The target is the PilT protein domain protein from Geodermatophilaceae.

Target sequence: MRVLLDTHALVWAATTPERLGSGADVLADADVRLVSAVSIWELAIKQHLGKLSVGSDVRVWTRRVTSELVLDHLPVTADHAAAVEHLPDVHRDPFDRLLVAQAVAEGAVLLTADDRLTAYGDVVRLVG

Starting binder: MSRSEARRENRERERELRERANEDPKYSRVFDDQQELFEELVAEATSDDKVAAIKRLFDDIYEWLLDN

All structures and binding effects here are computed rather than measured, and would need confirming by experiment.

Problem: After the binder edits Asp33Phe+Leu37Ile, does binding to the target go down?

Solution: No, predicted binding goes up. On the binder's second helix, Asp33 has no steady partner, whereas Phe33 lies against the target's Trp41 and Ile45. Ile37 keeps leucine's contact with that tryptophan. Covering these hydrophobic side chains with a ring plausibly explains the gain, though the edits are not tested separately. Both are carried forward.

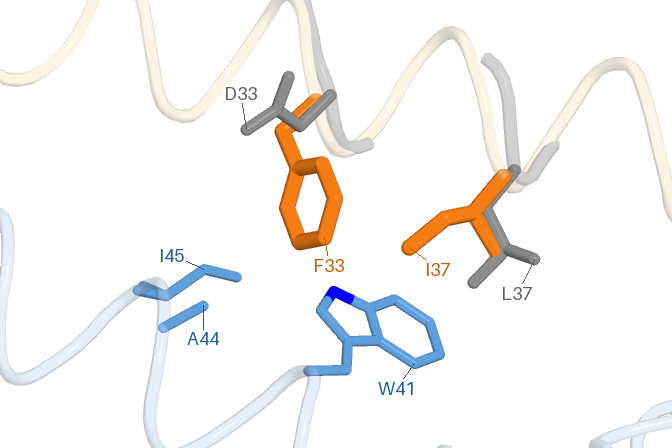
Asp33Phe+Leu37Ile, with old side chains in gray, new ones in orange, and the target's Trp41, Ala44 and Ile45 in blue. The close-ups each come from a single predicted structure, whose polar contacts are dashed; the description keeps to bonds found in a majority of the models.

Problem: What does Glu44Ile+Ala53Leu do to the affinity of the best design so far?

Solution: It lowers predicted affinity sharply. Beforehand, the binder's Glu44 touches target Thr77 and Ala78, hydrogen bonding to the latter's backbone, while Ala53 on the third helix meets target Ala82 and Glu85. The variant cannot be placed reliably, so crowding by the larger leucine is only a guess.

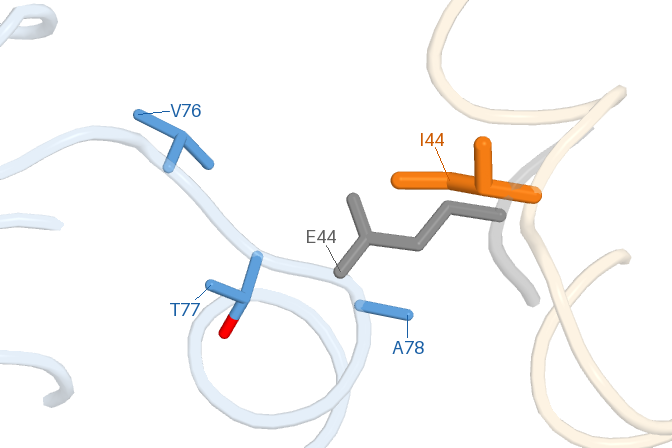
Glu44Ile beside the target's Val76, Thr77 and Ala78.

Problem: Could Tyr27Ser+Ala45Met give the binder a tighter hold?

Solution: No, the modelled hold is far looser, with no dependable bound structure. The binder's Tyr27 had rested on target Leu49, and its loop residue Ala45 had grazed target Ala78. Serine may leave the leucine uncovered, or methionine may not fit.

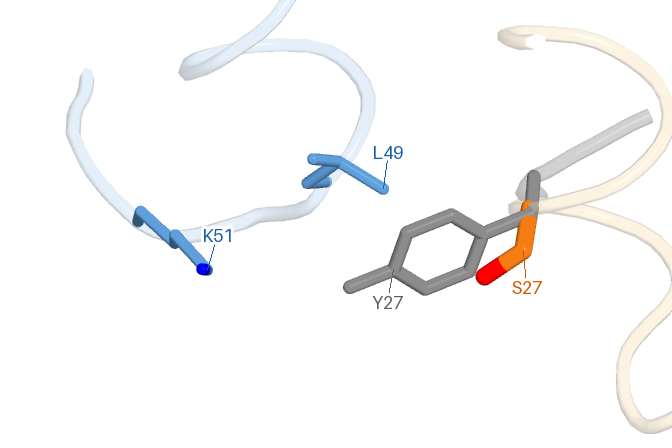
Tyr27Ser near the target's Leu49 and Lys51.

Problem: If the Leu57Val+Asn68Tyr variant were made, would it lose grip?

Solution: Yes, its grip is expected to loosen greatly. On the third helix, Val57 keeps leucine's contacts with target Ala81 and Val84 and adds Leu98. The terminal Tyr68 lies against target Lys46 and Lys51, where asparagine only brushed Lys51. Binder Lys50 leaves target Ala82, but the contacts hardly explain so large a drop.

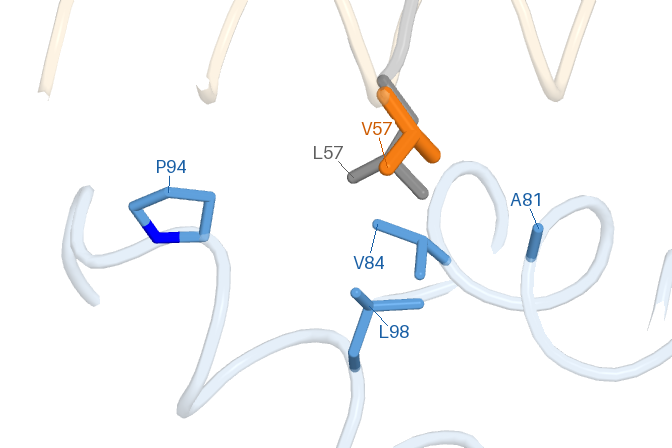
Leu57Val among the target's Ala81, Val84, Pro94 and Leu98.

Problem: What is the likely effect of Ile37Met+Ile54Lys?

Solution: A large predicted loss in binding. The binder's Ile37 had touched target Trp41, and its Ile54 target Ala78. No trustworthy complex emerges, but methionine preserves hydrophobic character, so burying lysine's charge against an alanine seems the likelier problem.

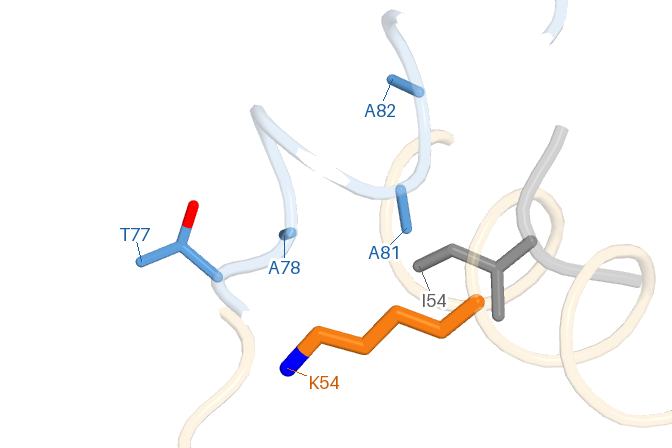
Ile54Lys near the target's Thr77, Ala78, Ala81 and Ala82.

Problem: Does binding fall after Leu57Ile+Leu65Gly?

Solution: Yes, computed binding falls steeply. Ile57 still meets target Ala81 and Val84. Gly65 gives up leucine's contact with target Ile45 and makes a backbone hydrogen bond to Lys51, while binder Trp64 loses target Lys46. Glycine removes hydrophobic surface and may fray the third helix. Isoleucine, branching near the backbone like valine, may also suit position 57 poorly.

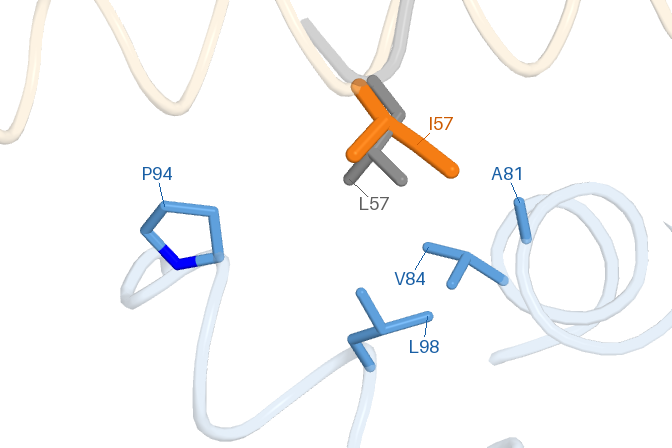
Leu57Ile with the target's Ala81, Val84, Pro94 and Leu98.

Problem: How does Ala53Tyr+Ile54Arg affect affinity?

Solution: It greatly lowers predicted affinity, leaving the bound arrangement uncertain. Binder Ala53 had fitted against target Ala82 and Glu85, and binder Ile54 against target Ala78. This alanine-rich target helix probably sits too close to accommodate a bulky ring and a long, charged side chain.

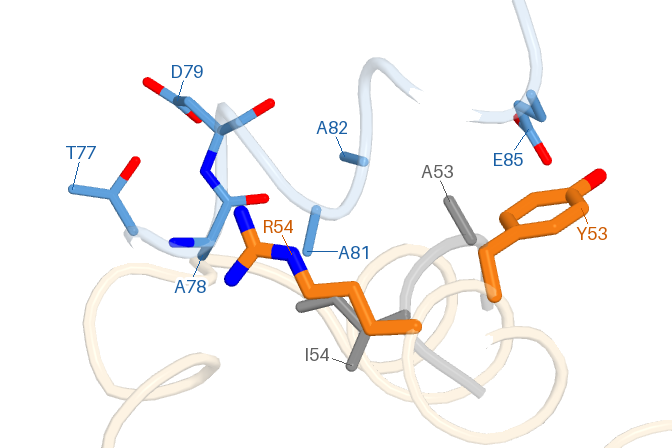
Ala53Tyr+Ile54Arg, laid onto the earlier design's pose, near the target's Ala78, Ala82 and Glu85.

Problem: Could Glu23Gly+Ile61Met tighten the binder's hold?

Solution: Yes, a tighter hold is predicted. Loop position 23 has no lasting target contact either way. On the third helix, Met61 keeps isoleucine's contacts with target Trp41 and Pro94 and also reaches Phe95. Binder Asp60 gains target Pro94, and binder Trp64 trades target Lys46 for Arg92. Flexible methionine may fill this hydrophobic site better, although the loop edit could contribute. Both edits are kept.

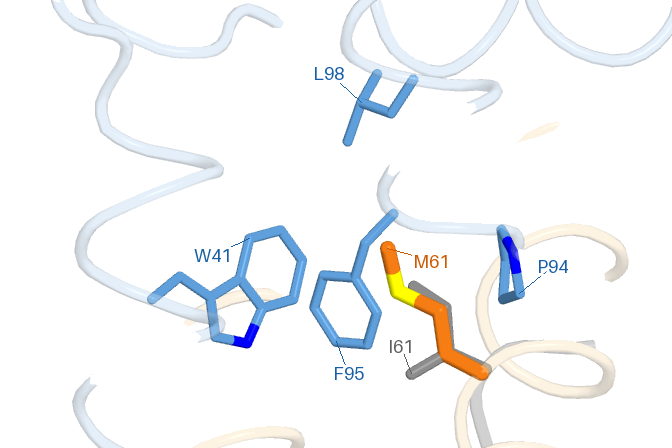
Ile61Met among the target's Trp41, Pro94, Phe95 and Leu98.

Problem: Would an Arg29Asp variant lose grip on the target?

Solution: No, its modelled grip tightens. On the second helix, Arg29 simply leans on target His48, whereas Asp29 also hydrogen bonds to it. Binder Leu65 gains target Leu49, while binder Lys26, Gln34 and Asp60 lose their links to target His48, Ile45 and Pro94, respectively. A short carboxylate appears the better partner for the histidine, and it joins the best design so far.

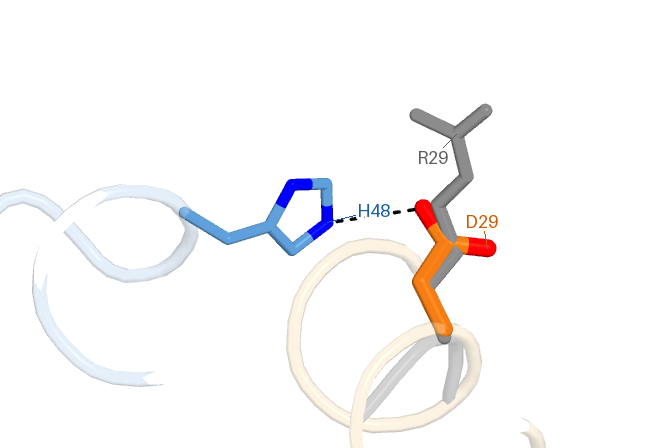
Arg29Asp beside the target's His48.

Problem: What is Ile37Lys+Leu41Glu likely to do?

Solution: Binding is predicted to suffer badly, and no credible placement is found. These second-helix residues had covered target Trp41 and Thr77, respectively. Replacing both with charged side chains probably sacrifices hydrophobic packing and makes shedding water costly.

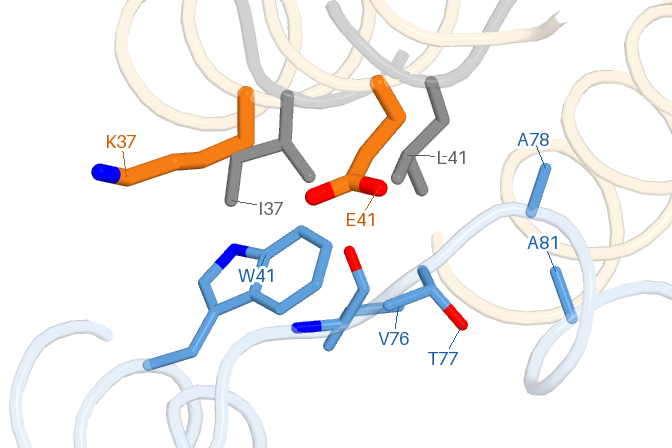
Ile37Lys+Leu41Glu near the target's Trp41, Val76 and Thr77.

Problem: With Glu44Trp, does binding go down?

Solution: Yes, predicted binding goes down. Glu44 sits against target Thr77 and Ala78, but tryptophan merely skims Ala78. Its large, rigid ring apparently cannot settle at this end of the second helix.

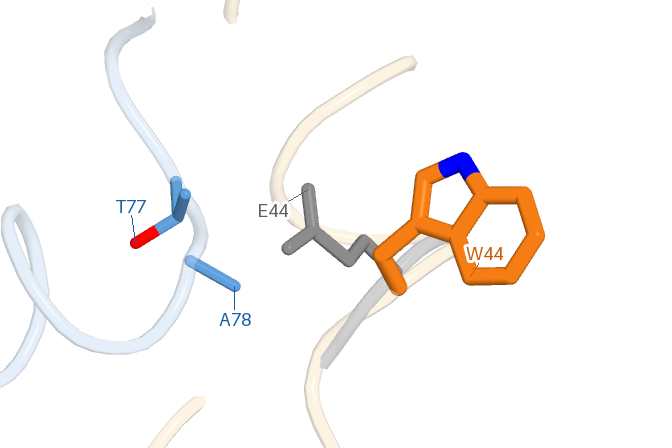
Glu44Trp beside the target's Thr77 and Ala78.

Problem: What does Glu44Ile+Arg56Lys do to affinity?

Solution: It lowers computed affinity. Ile44 keeps target Ala78 but loses Thr77, and Lys56 fails to retain arginine's salt bridge to target Glu85. A new contact between binder Leu41 and target Val76 does not compensate. Either edit could be responsible, but conserving a charge need not conserve a salt bridge.

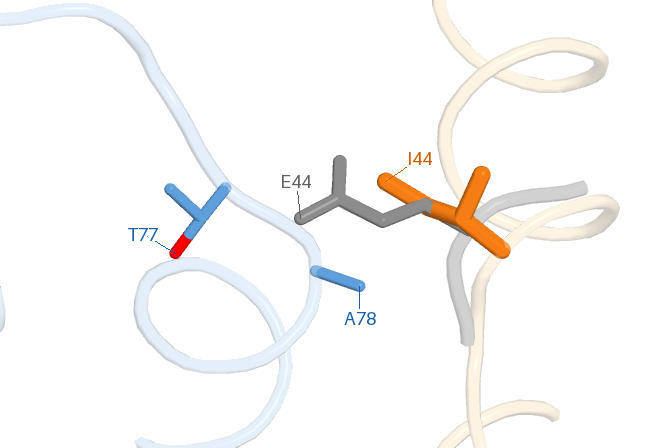
Glu44Ile next to the target's Thr77 and Ala78.

Problem: Could Ile37Met+Asn68Leu give a tighter hold?

Solution: No, the predicted hold stays similar. Met37 still touches target Trp41, and Leu68 swaps a backbone hydrogen bond to target Lys51 for packing against Lys46 and Lys51. The binder gains contacts at target His48 and Pro94, but its Phe33 loses target Ile45, and its Trp64 loses target Arg92 and Asp93. These changes may cancel, and neither edit is kept.

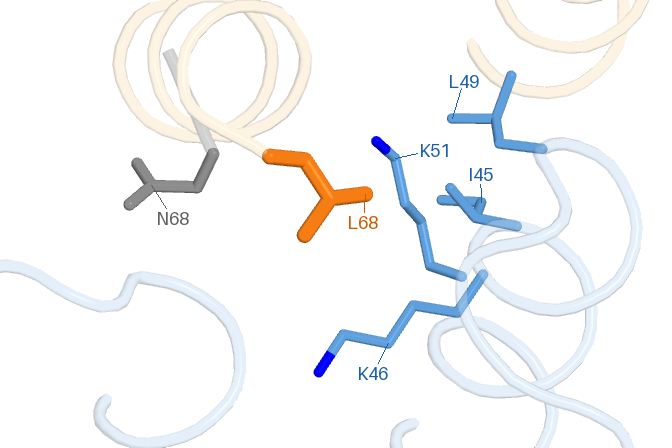
Asn68Leu near the target's Ile45, Lys46, Leu49 and Lys51.

Problem: Would the binder lose grip with Val30Ile+Ile54Phe?

Solution: Yes, its computed grip loosens greatly. Ile30 adds target His48 to valine's partners, Ile45 and Leu49, and Phe54 spreads from target Ala78 onto Thr77 and Ala81. However, binder Leu41 loses target Thr77, and binder Lys50 loses target Ala82 and its salt bridge to Asp79. The extra bulk may displace useful neighbors, though neither edit is isolated.

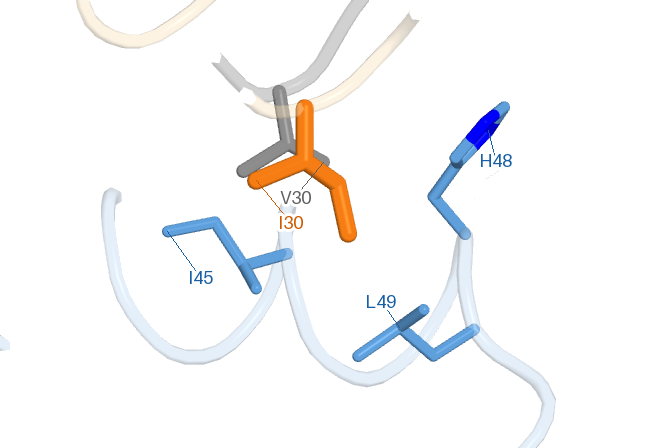
Val30Ile beside the target's Ile45, His48 and Leu49.

Problem: What effect is Arg13Leu likely to have?

Solution: No real change in binding is predicted. Neither side chain engages the target steadily from this position on the binder's first helix, which probably explains the indifference. Arg13 stays.

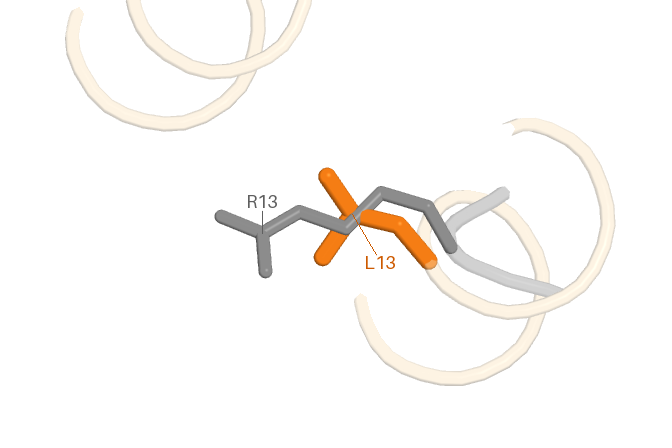
Arg13Leu, with no target residue close enough to draw.

Problem: After Tyr27Met+Phe58Tyr, does binding weaken?

Solution: Yes, modelled binding weakens. Met27 preserves tyrosine's contact with target Leu49, but Tyr58 only grazes target Trp41, which phenylalanine had packed against. Binder Ala53 and Leu65 also lose target Glu85 and Leu49, respectively. The added hydroxyl may be unwelcome beside the tryptophan, although losing the ring at position 27 could matter too.

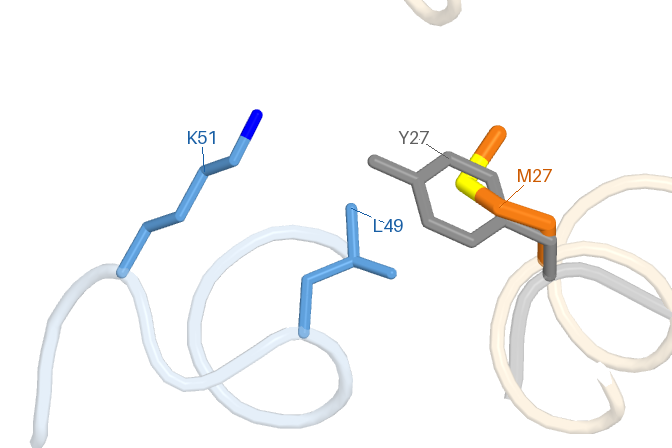
Tyr27Met near the target's Leu49 and Lys51.

The best design overall carries Glu23Gly+Arg29Asp+Asp33Phe+Leu37Ile+Ile61Met. It is predicted to bind far better than the starting binder, with a confidently modelled interface.

Final binder: MSRSEARRENRERERELRERANGDPKYSDVFDFQQEIFEELVAEATSDDKVAAIKRLFDDMYEWLLDN

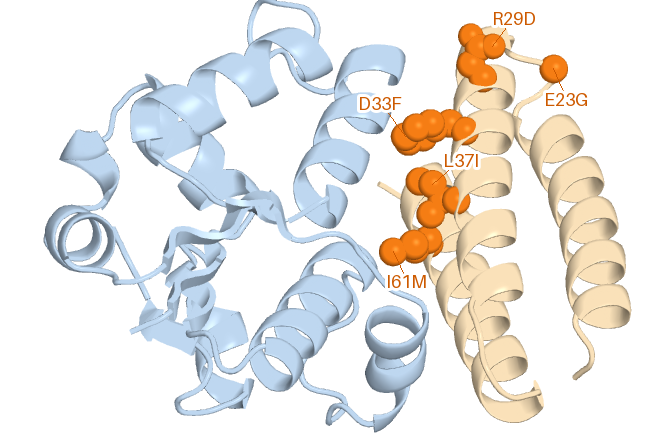
The whole final complex, with the target pale blue, the binder pale orange and side chains that differ from the start as orange spheres.

The predictions favor a hydrophobic face across the binder's second and third helices. Its Phe33, Ile37, Phe58 and Met61 surround target Trp41, with the methionine extending to Pro94 and Phe95. Binder Tyr27, Val30 and Leu65 cover target Leu49. Against the target's alanine-rich helix, the preferred binder residues are a small Ala53 and the aliphatic Ile54 and Leu57, with Leu41 and Glu44 nearby on target Thr77.

Around this core, the predictions favor matched polar partners: binder Asp29 for target His48, binder Lys50 for target Asp79, and binder Arg56 for target Glu85. They disfavor tryptophan at binder position 44. Paired edits, which leave individual blame uncertain, also argue against charges at 37, 41 and 54, extra bulk at 53 and 54, branching near the backbone at 57, a hydroxyl at 58, glycine at 65 and removal of the ring at 27.